Designing a minibinder for a putative single-stranded DNA-binding protein

The target is a putative single-stranded DNA-binding protein from a viral metagenome.

Target sequence: MNYNLAVLGGNLTRDPELRYTSNGQAVVDMSLAVNRRYSLDGEKKSEVSFFNIVAWGKQAEACANYLAKGSSVLVEGRLQQDTWEKDGQKRSAVKVIANRVEFLGGKKDKDEYYEDKERQQERKEEPVKDEEDESIPF

Starting binder: GLKALLAEYQASYDKAEKAVKENPGDKKLVMDAAAEVFSMMEDLQEAGKFTPEMQKIFLKWLSLMYGYMQWLKNQ

A model of the two together, with the target as the first chain:
Amino acid sequence: MNYNLAVLGGNLTRDPELRYTSNGQAVVDMSLAVNRRYSLDGEKKSEVSFFNIVAWGKQAEACANYLAKGSSVLVEGRLQQDTWEKDGQKRSAVKVIANRVEFLGGKKDKDEYYEDKERQQERKEEPVKDEEDESIPF
Amino acid sequence: GLKALLAEYQASYDKAEKAVKENPGDKKLVMDAAAEVFSMMEDLQEAGKFTPEMQKIFLKWLSLMYGYMQWLKNQ
Repeated sequence: MNYNLAVLGGNLTRDPELRYTSNGQAVVDMSLAVNRRYSLDGEKKSEVSFFNIVAWGKQAEACANYLAKGSSVLVEGRLQQDTWEKDGQKRSAVKVIANRVEFLGGKKDKDEYYEDKERQQERKEEPVKDEEDESIPF
Repeated sequence: GLKALLAEYQASYDKAEKAVKENPGDKKLVMDAAAEVFSMMEDLQEAGKFTPEMQKIFLKWLSLMYGYMQWLKNQ
């Protein structure tokens, strides 16, 4: 059987973290707060969960361009379990690989958004600068 | 009115912040308090009563919960 589907709606806990792989493919990491609300014997109850979301390509760039901490989104994708070892112990985590991200927040000024992105693009094209600040990890 | 709703929303955040700061190891206590903040935000939004001042509180809650989840990973 080949079936793996997750659909999640919620709010970003921080700004999307856009990066590029060595072959130039865009990838974005996001953290999504999701609330589950239900009634039990007439009592309203809720549970909150936090999910790591990954998106690729044009969608990754769109997420970074349009979304911020607090943005409301609907994510459709698949669950991916990653495993690794730390100190001889097996560890695992589950993340969502987004197939589609729908932006549910209010409209933003498109020109304002492109202006900010163009400014960030120009900074990335600058030559290597002096990196004499030893207090910054990079 | 809206002032009373703002005070109730602030109180829900204060409860979650207190749980995180004073009882971080009690995950059920923390997560129950955290869920109340999220649910109240959703109720206020659906009622058309979620103000910019309440939005600032919700953004603080998002930061609080991000930090708590990072702390949990390091336990």

All structures and binding changes here come from a model's predictions for each mutant, not from measurement.

Problem: What does E42D, in the binder's second helix, do to the starting design?

Solution: Computed binding hardly moves, so the starting design remains the current lead. The shorter Asp42 still hydrogen-bonds to target Asn35, but loses the packing there and the salt bridge to target Arg37. Binder Ser39 also loses its hydrogen bonds.

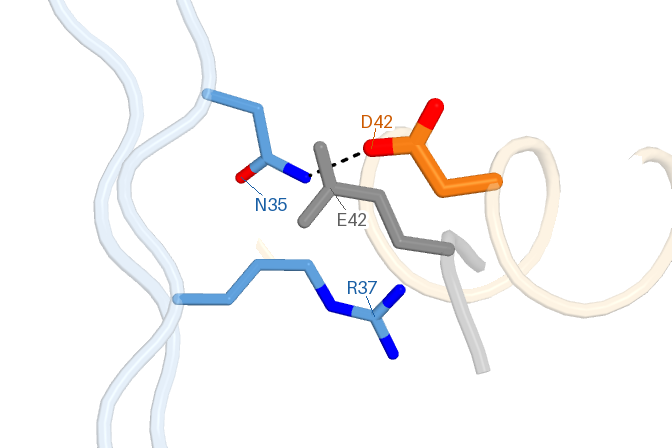
E42D, with the old side chain gray, the new one orange, and target Asn35 and Arg37 blue. The close-ups each come from a single predicted structure, whose polar contacts are dashed; some don't hold up in repeat predictions, and the text doesn't count them.

Problem: How does S63D, in the third helix, fare?

Solution: The predicted effect is strongly positive, and this mutant becomes the current lead. Ser63 hydrogen-bonds to target Lys69; in a shifted pose, Asp63 rests against that lysine and forms salt bridges with both it and target Arg14. A negative charge probably suits these basic loop residues.

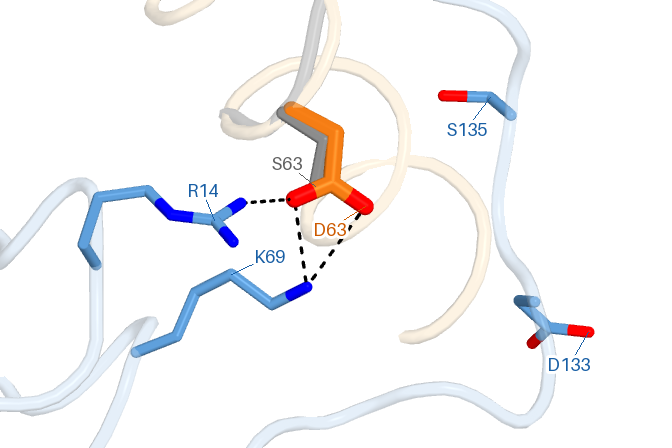
S63D near target Arg14 and Lys69, with the old binder overlaid on the new pose.

Problem: What follows from Y66P, further along that helix?

Solution: Computed binding goes down sharply. Tyr66 lies against target Arg14, whereas the mutant cannot be placed reliably. Proline removes the aromatic ring and probably distorts the helix.

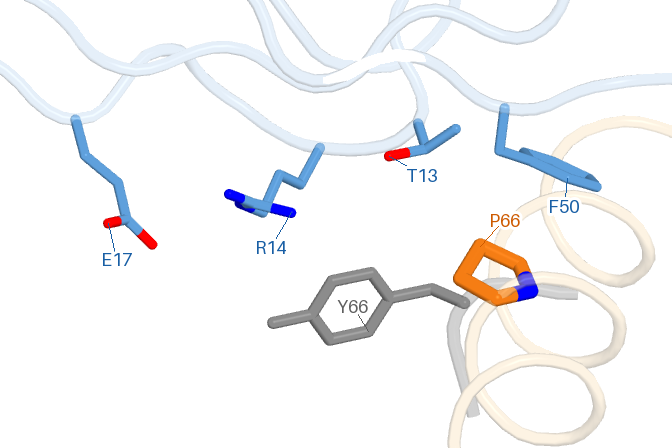
Y66P with target Thr13, Arg14, Glu17 and Phe50.

Problem: How does A34L, in the second helix, compare with the current lead?

Solution: It scores far below. Ala34 only grazes target Val48, and with leucine the model finds no convincing complex. There may be too little room for a larger side chain.

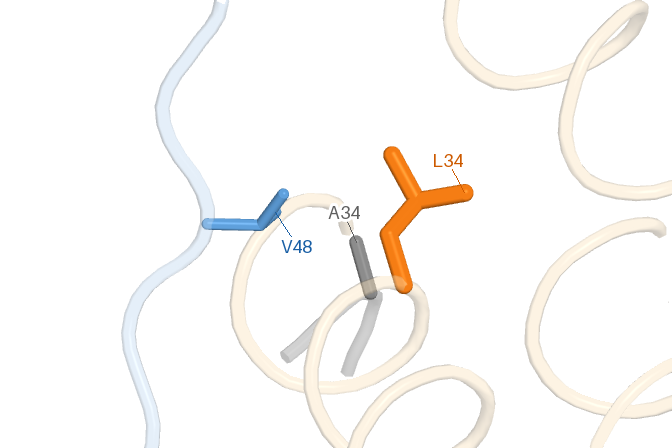
A34L beside target Val48.

Problem: What is the effect of V20M, in the first helix?

Solution: The predicted effect is negative. Neither residue makes lasting contact with the target, so the cause is presumably indirect. As the pose moves, binder Trp61 leaves target Ala33 and binder Ser39 meets target Arg37.

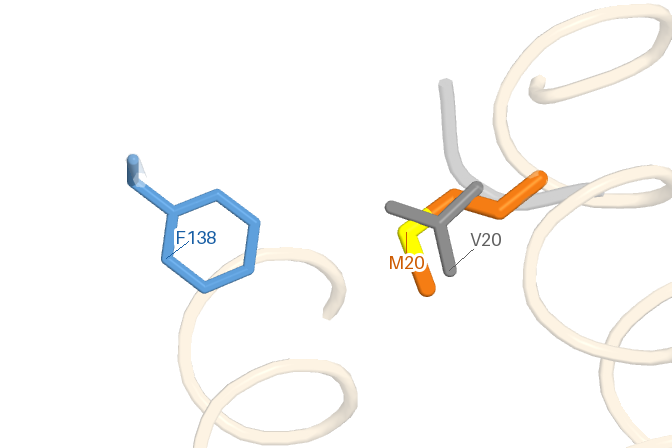
V20M with target Phe138.

Problem: Does L62M, in the third helix, change the prediction?

Solution: The mutant scores about level with the current lead and is not kept. Leu62 touches target Thr13 and Lys69; in an altered pose, Met62 also reaches target Asn11, Leu12 and Gly70. Wider contact alone need not improve predicted binding.

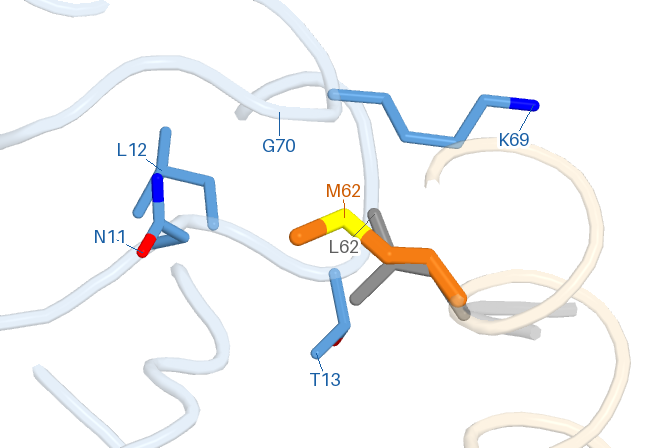
L62M among target Asn11, Leu12, Thr13, Lys69 and Gly70.

Problem: What happens with E42T, in the second helix?

Solution: The predicted effect is roughly neutral, and Glu42 stays. Threonine keeps the hydrogen bond to target Asn35 and touches target Arg37 without a salt bridge. The binder moves, losing its Ser39 hydrogen bonds, while its Glu46 pairs with Arg37, perhaps compensating.

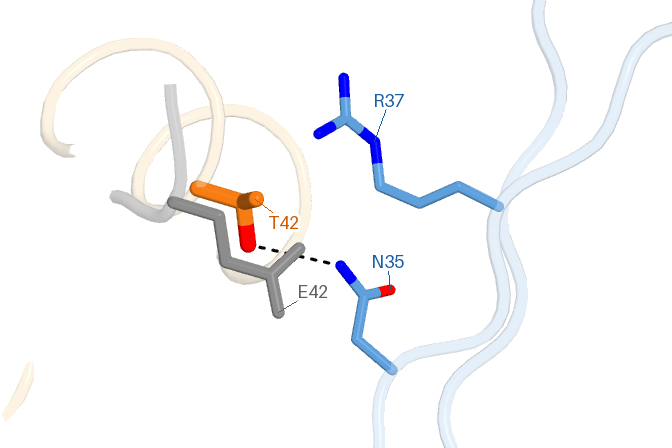
E42T beside target Asn35 and Arg37.

Problem: How does F38L, in the same helix, turn out?

Solution: The mutant is less likely to bind, by the model. Phe38 spreads over target strand residues Asn11, Ala33, Val34, Asn35 and Val48. Leu38, in a changed pose, retains only Asn35 and Val48, suggesting that it underfills this patch.

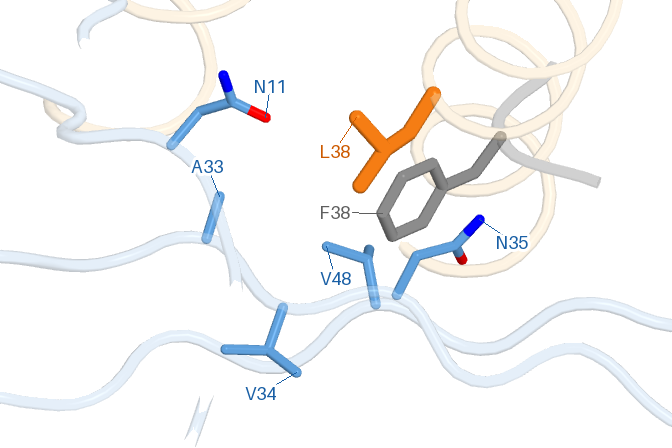
F38L with target Asn11, Ala33, Val34, Asn35 and Val48.

Problem: What does S39Y do at the neighboring position?

Solution: It is computed to be highly unfavorable. Ser39 hydrogen-bonds to target Asn35 and Ser46, but tyrosine yields no trustworthy arrangement. Its ring probably crowds the target's strands.

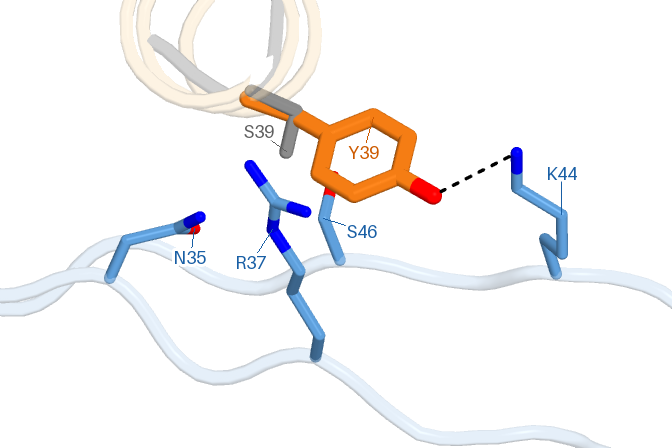
S39Y near target Asn35, Arg37, Lys44 and Ser46.

Problem: What comes of K49L, in a binder loop?

Solution: Computed binding goes up, and the substitution joins S63D in the current lead. The pose changes, but neither Lys49 nor Leu49 consistently touches the target, so the contacts do not explain the gain.

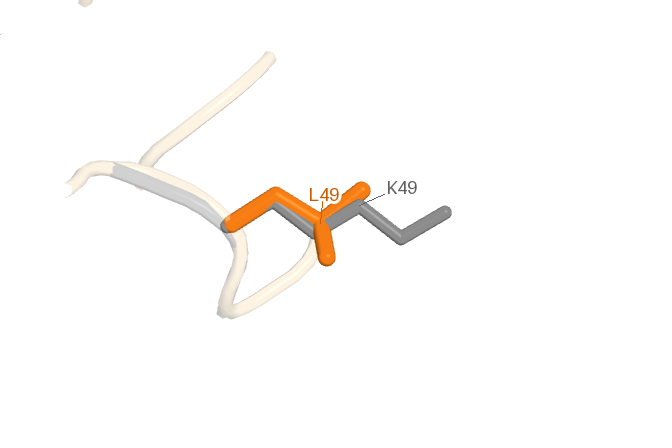
K49L, with the old binder overlaid on the new pose and no target residue near enough to draw.

Problem: Where does F38W, in the second helix, rank?

Solution: It scores far below the current lead. The broad contact of Phe38 with the target's strands gives way to an uncertain placement. Since leucine also loses ground, this patch seems to fit phenylalanine's size and shape, with tryptophan too bulky.

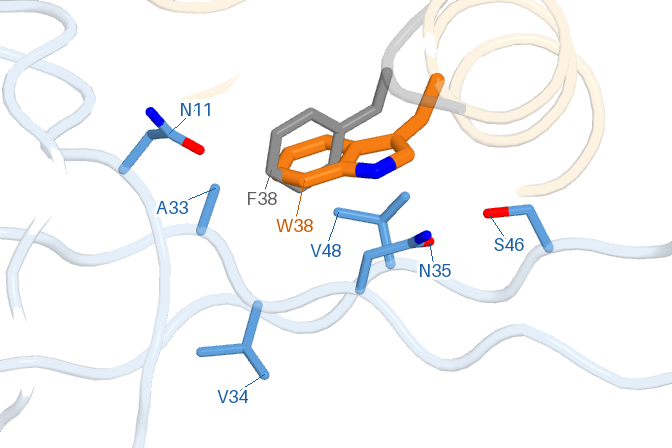
F38W with target Asn11, Ala33, Val34, Asn35, Ser46 and Val48.

Problem: How does the model respond to S39V, one residue along?

Solution: Computed binding goes down. The pose adjusts, and valine trades serine's hydrogen bonds to target Asn35 and Ser46 for packing against target Arg37 and Ser46 and a backbone hydrogen bond to Arg37. Together with S39Y, this suggests a preference for a small polar residue.

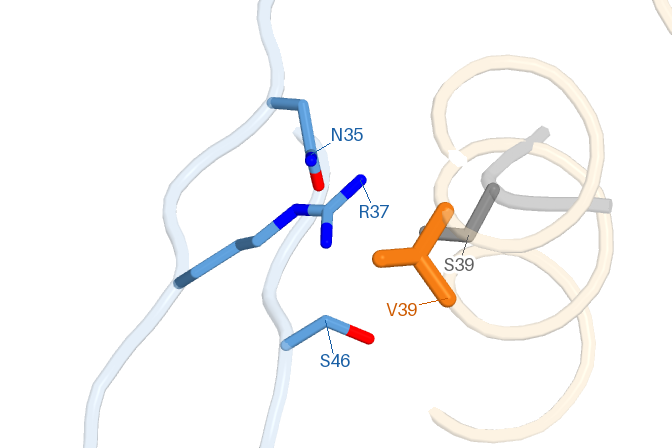
S39V beside target Asn35, Arg37 and Ser46.

Problem: What is predicted for M69Y, late in the third helix?

Solution: The mutant is much less likely to bind, by the model. Tyr69 keeps methionine's contact with target Phe50 and adds target Phe138, while binder Ser39 gains a backbone hydrogen bond to target Arg37. These additions do not explain the drop, though the accompanying change of pose may matter.

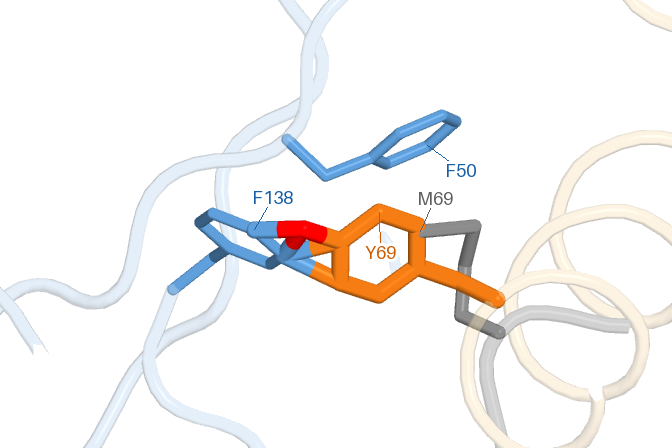
M69Y with target Phe50 and Phe138.

Problem: How does Y66H, also in the third helix, compare?

Solution: It is computed to be unfavorable. The binder shifts, yet His66 lies against target Arg14 as tyrosine does. The contacts leave the cause open; tyrosine's larger ring may support the arginine better.

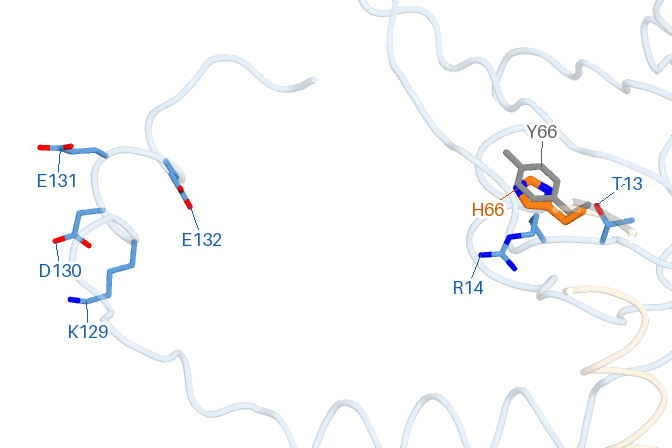
Y66H with target residues including Thr13 and Arg14.

Problem: What does M41K do in the second helix?

Solution: It scores above the current lead and replaces it. Met41 only brushes target Asn11, whereas Lys41 hydrogen-bonds to it. In the new pose, binder Glu46 forms a salt bridge with target Arg37, and binder Ser39 swaps its bonds to target Asn35 and Ser46 for a backbone hydrogen bond to Arg37. Both the new donor and this rearrangement may contribute.

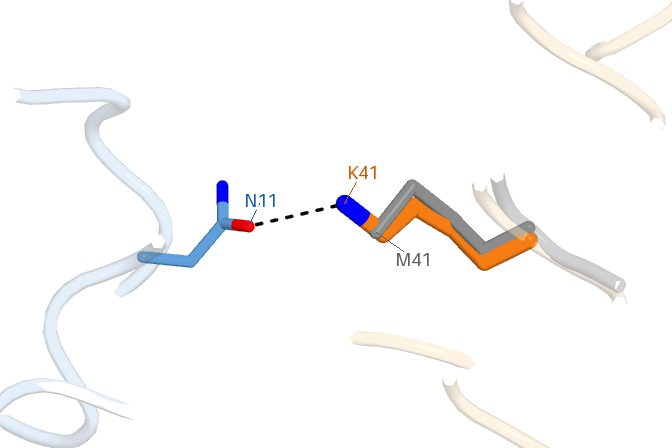
M41K beside target Asn11.

Problem: What is the outcome of D63E, in the third helix?

Solution: The predicted effect is strongly negative. Glu63 keeps the salt bridge to target Lys69 but loses the packing there and the bridge to target Arg14, although binder Tyr66 gains contact with target Thr13. The charge is unchanged, so aspartate's shorter reach probably matters.

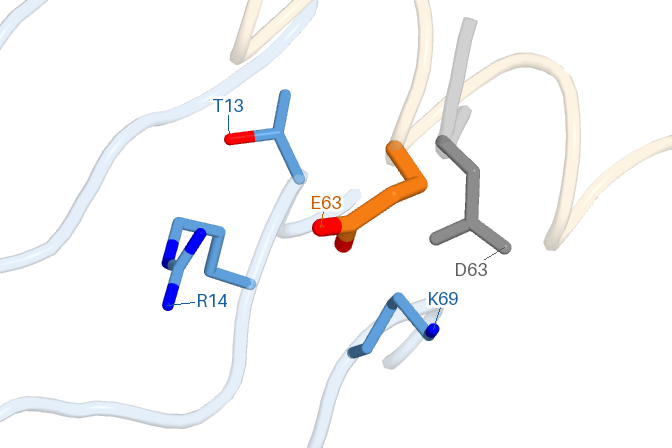
D63E near target Thr13, Arg14 and Lys69.

Problem: How does A35Y, in the second helix, fare?

Solution: Computed binding falls steeply. Ala35 sits against target Glu47, and with tyrosine the model cannot settle on a binding mode. The helix likely runs too close to this strand to admit a ring.

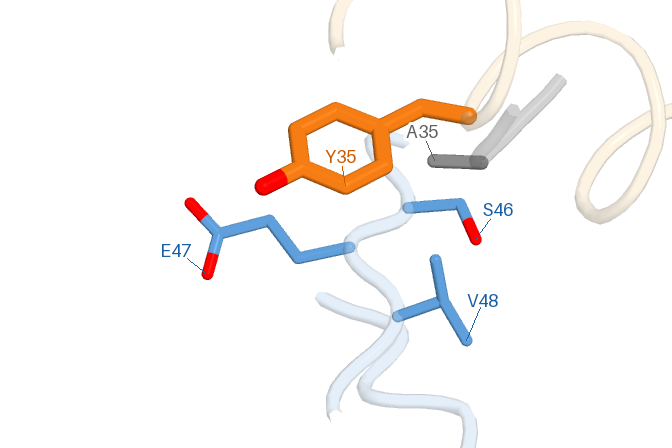
A35Y with target Ser46, Glu47 and Val48.

Problem: What results from E46I, toward the end of that helix?

Solution: The mutant scores below the current lead. Glu46 forms a salt bridge with target Arg37, while Ile46 has no stable partner on the target. Losing that charge pair is the likely cost.

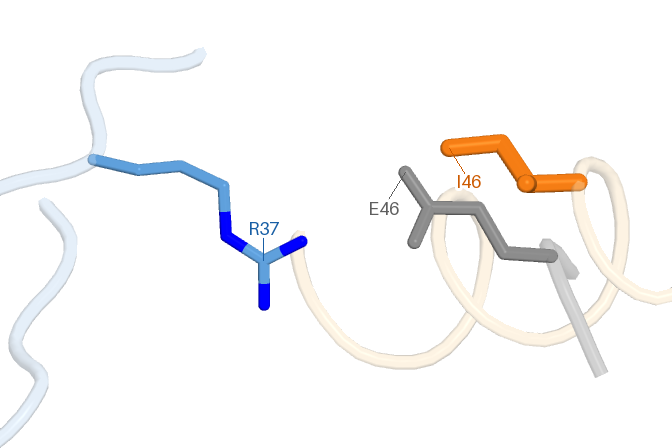
E46I beside target Arg37.

The best design overall carries M41K/K49L/S63D. It scores far above the start, and its interface is predicted with confidence.

Final binder: GLKALLAEYQASYDKAEKAVKENPGDKKLVMDAAAEVFSMKEDLQEAGLFTPEMQKIFLKWLDLMYGYMQWLKNQ

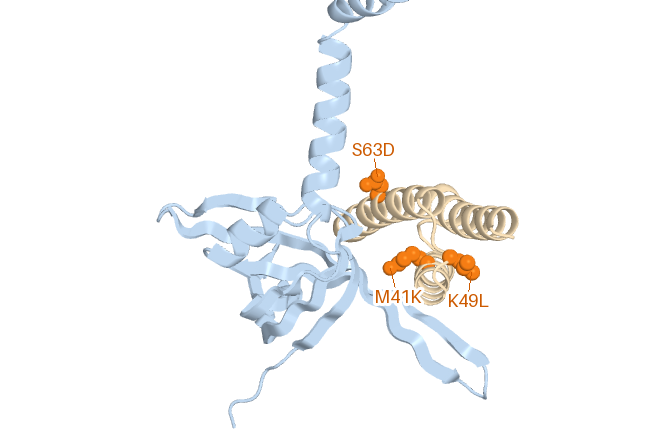
The final complex, with the target pale blue, the binder pale orange and the M41K/K49L/S63D side chains as orange spheres.

The predictions favor a binder whose second and third helices cover the target's strands with nonpolar side chains. Binder Phe38 is preferred over both leucine and tryptophan on the patch around target Ala33 and Val48, while binder Met31, Trp61, Met65 and Met69 gather around target Phe50. Of that group only Met69 is varied, and it is preferred over tyrosine.

Around this core, the model favors matched polar partners: binder Asp63 for target Arg14 and Lys69, binder Tyr66 against Arg14, binder Lys41 for target Asn11, and acidic binder residues, Asp43 and Glu46, for target Arg37. Binder Leu49 helps for no evident reason, position 42 tolerates aspartate or threonine, and position 62 accepts methionine.

The predictions argue against larger side chains at binder positions 34, 35 and 39, methionine at 20, isoleucine at 46, proline or histidine at 66, and lengthening Asp63 to glutamate.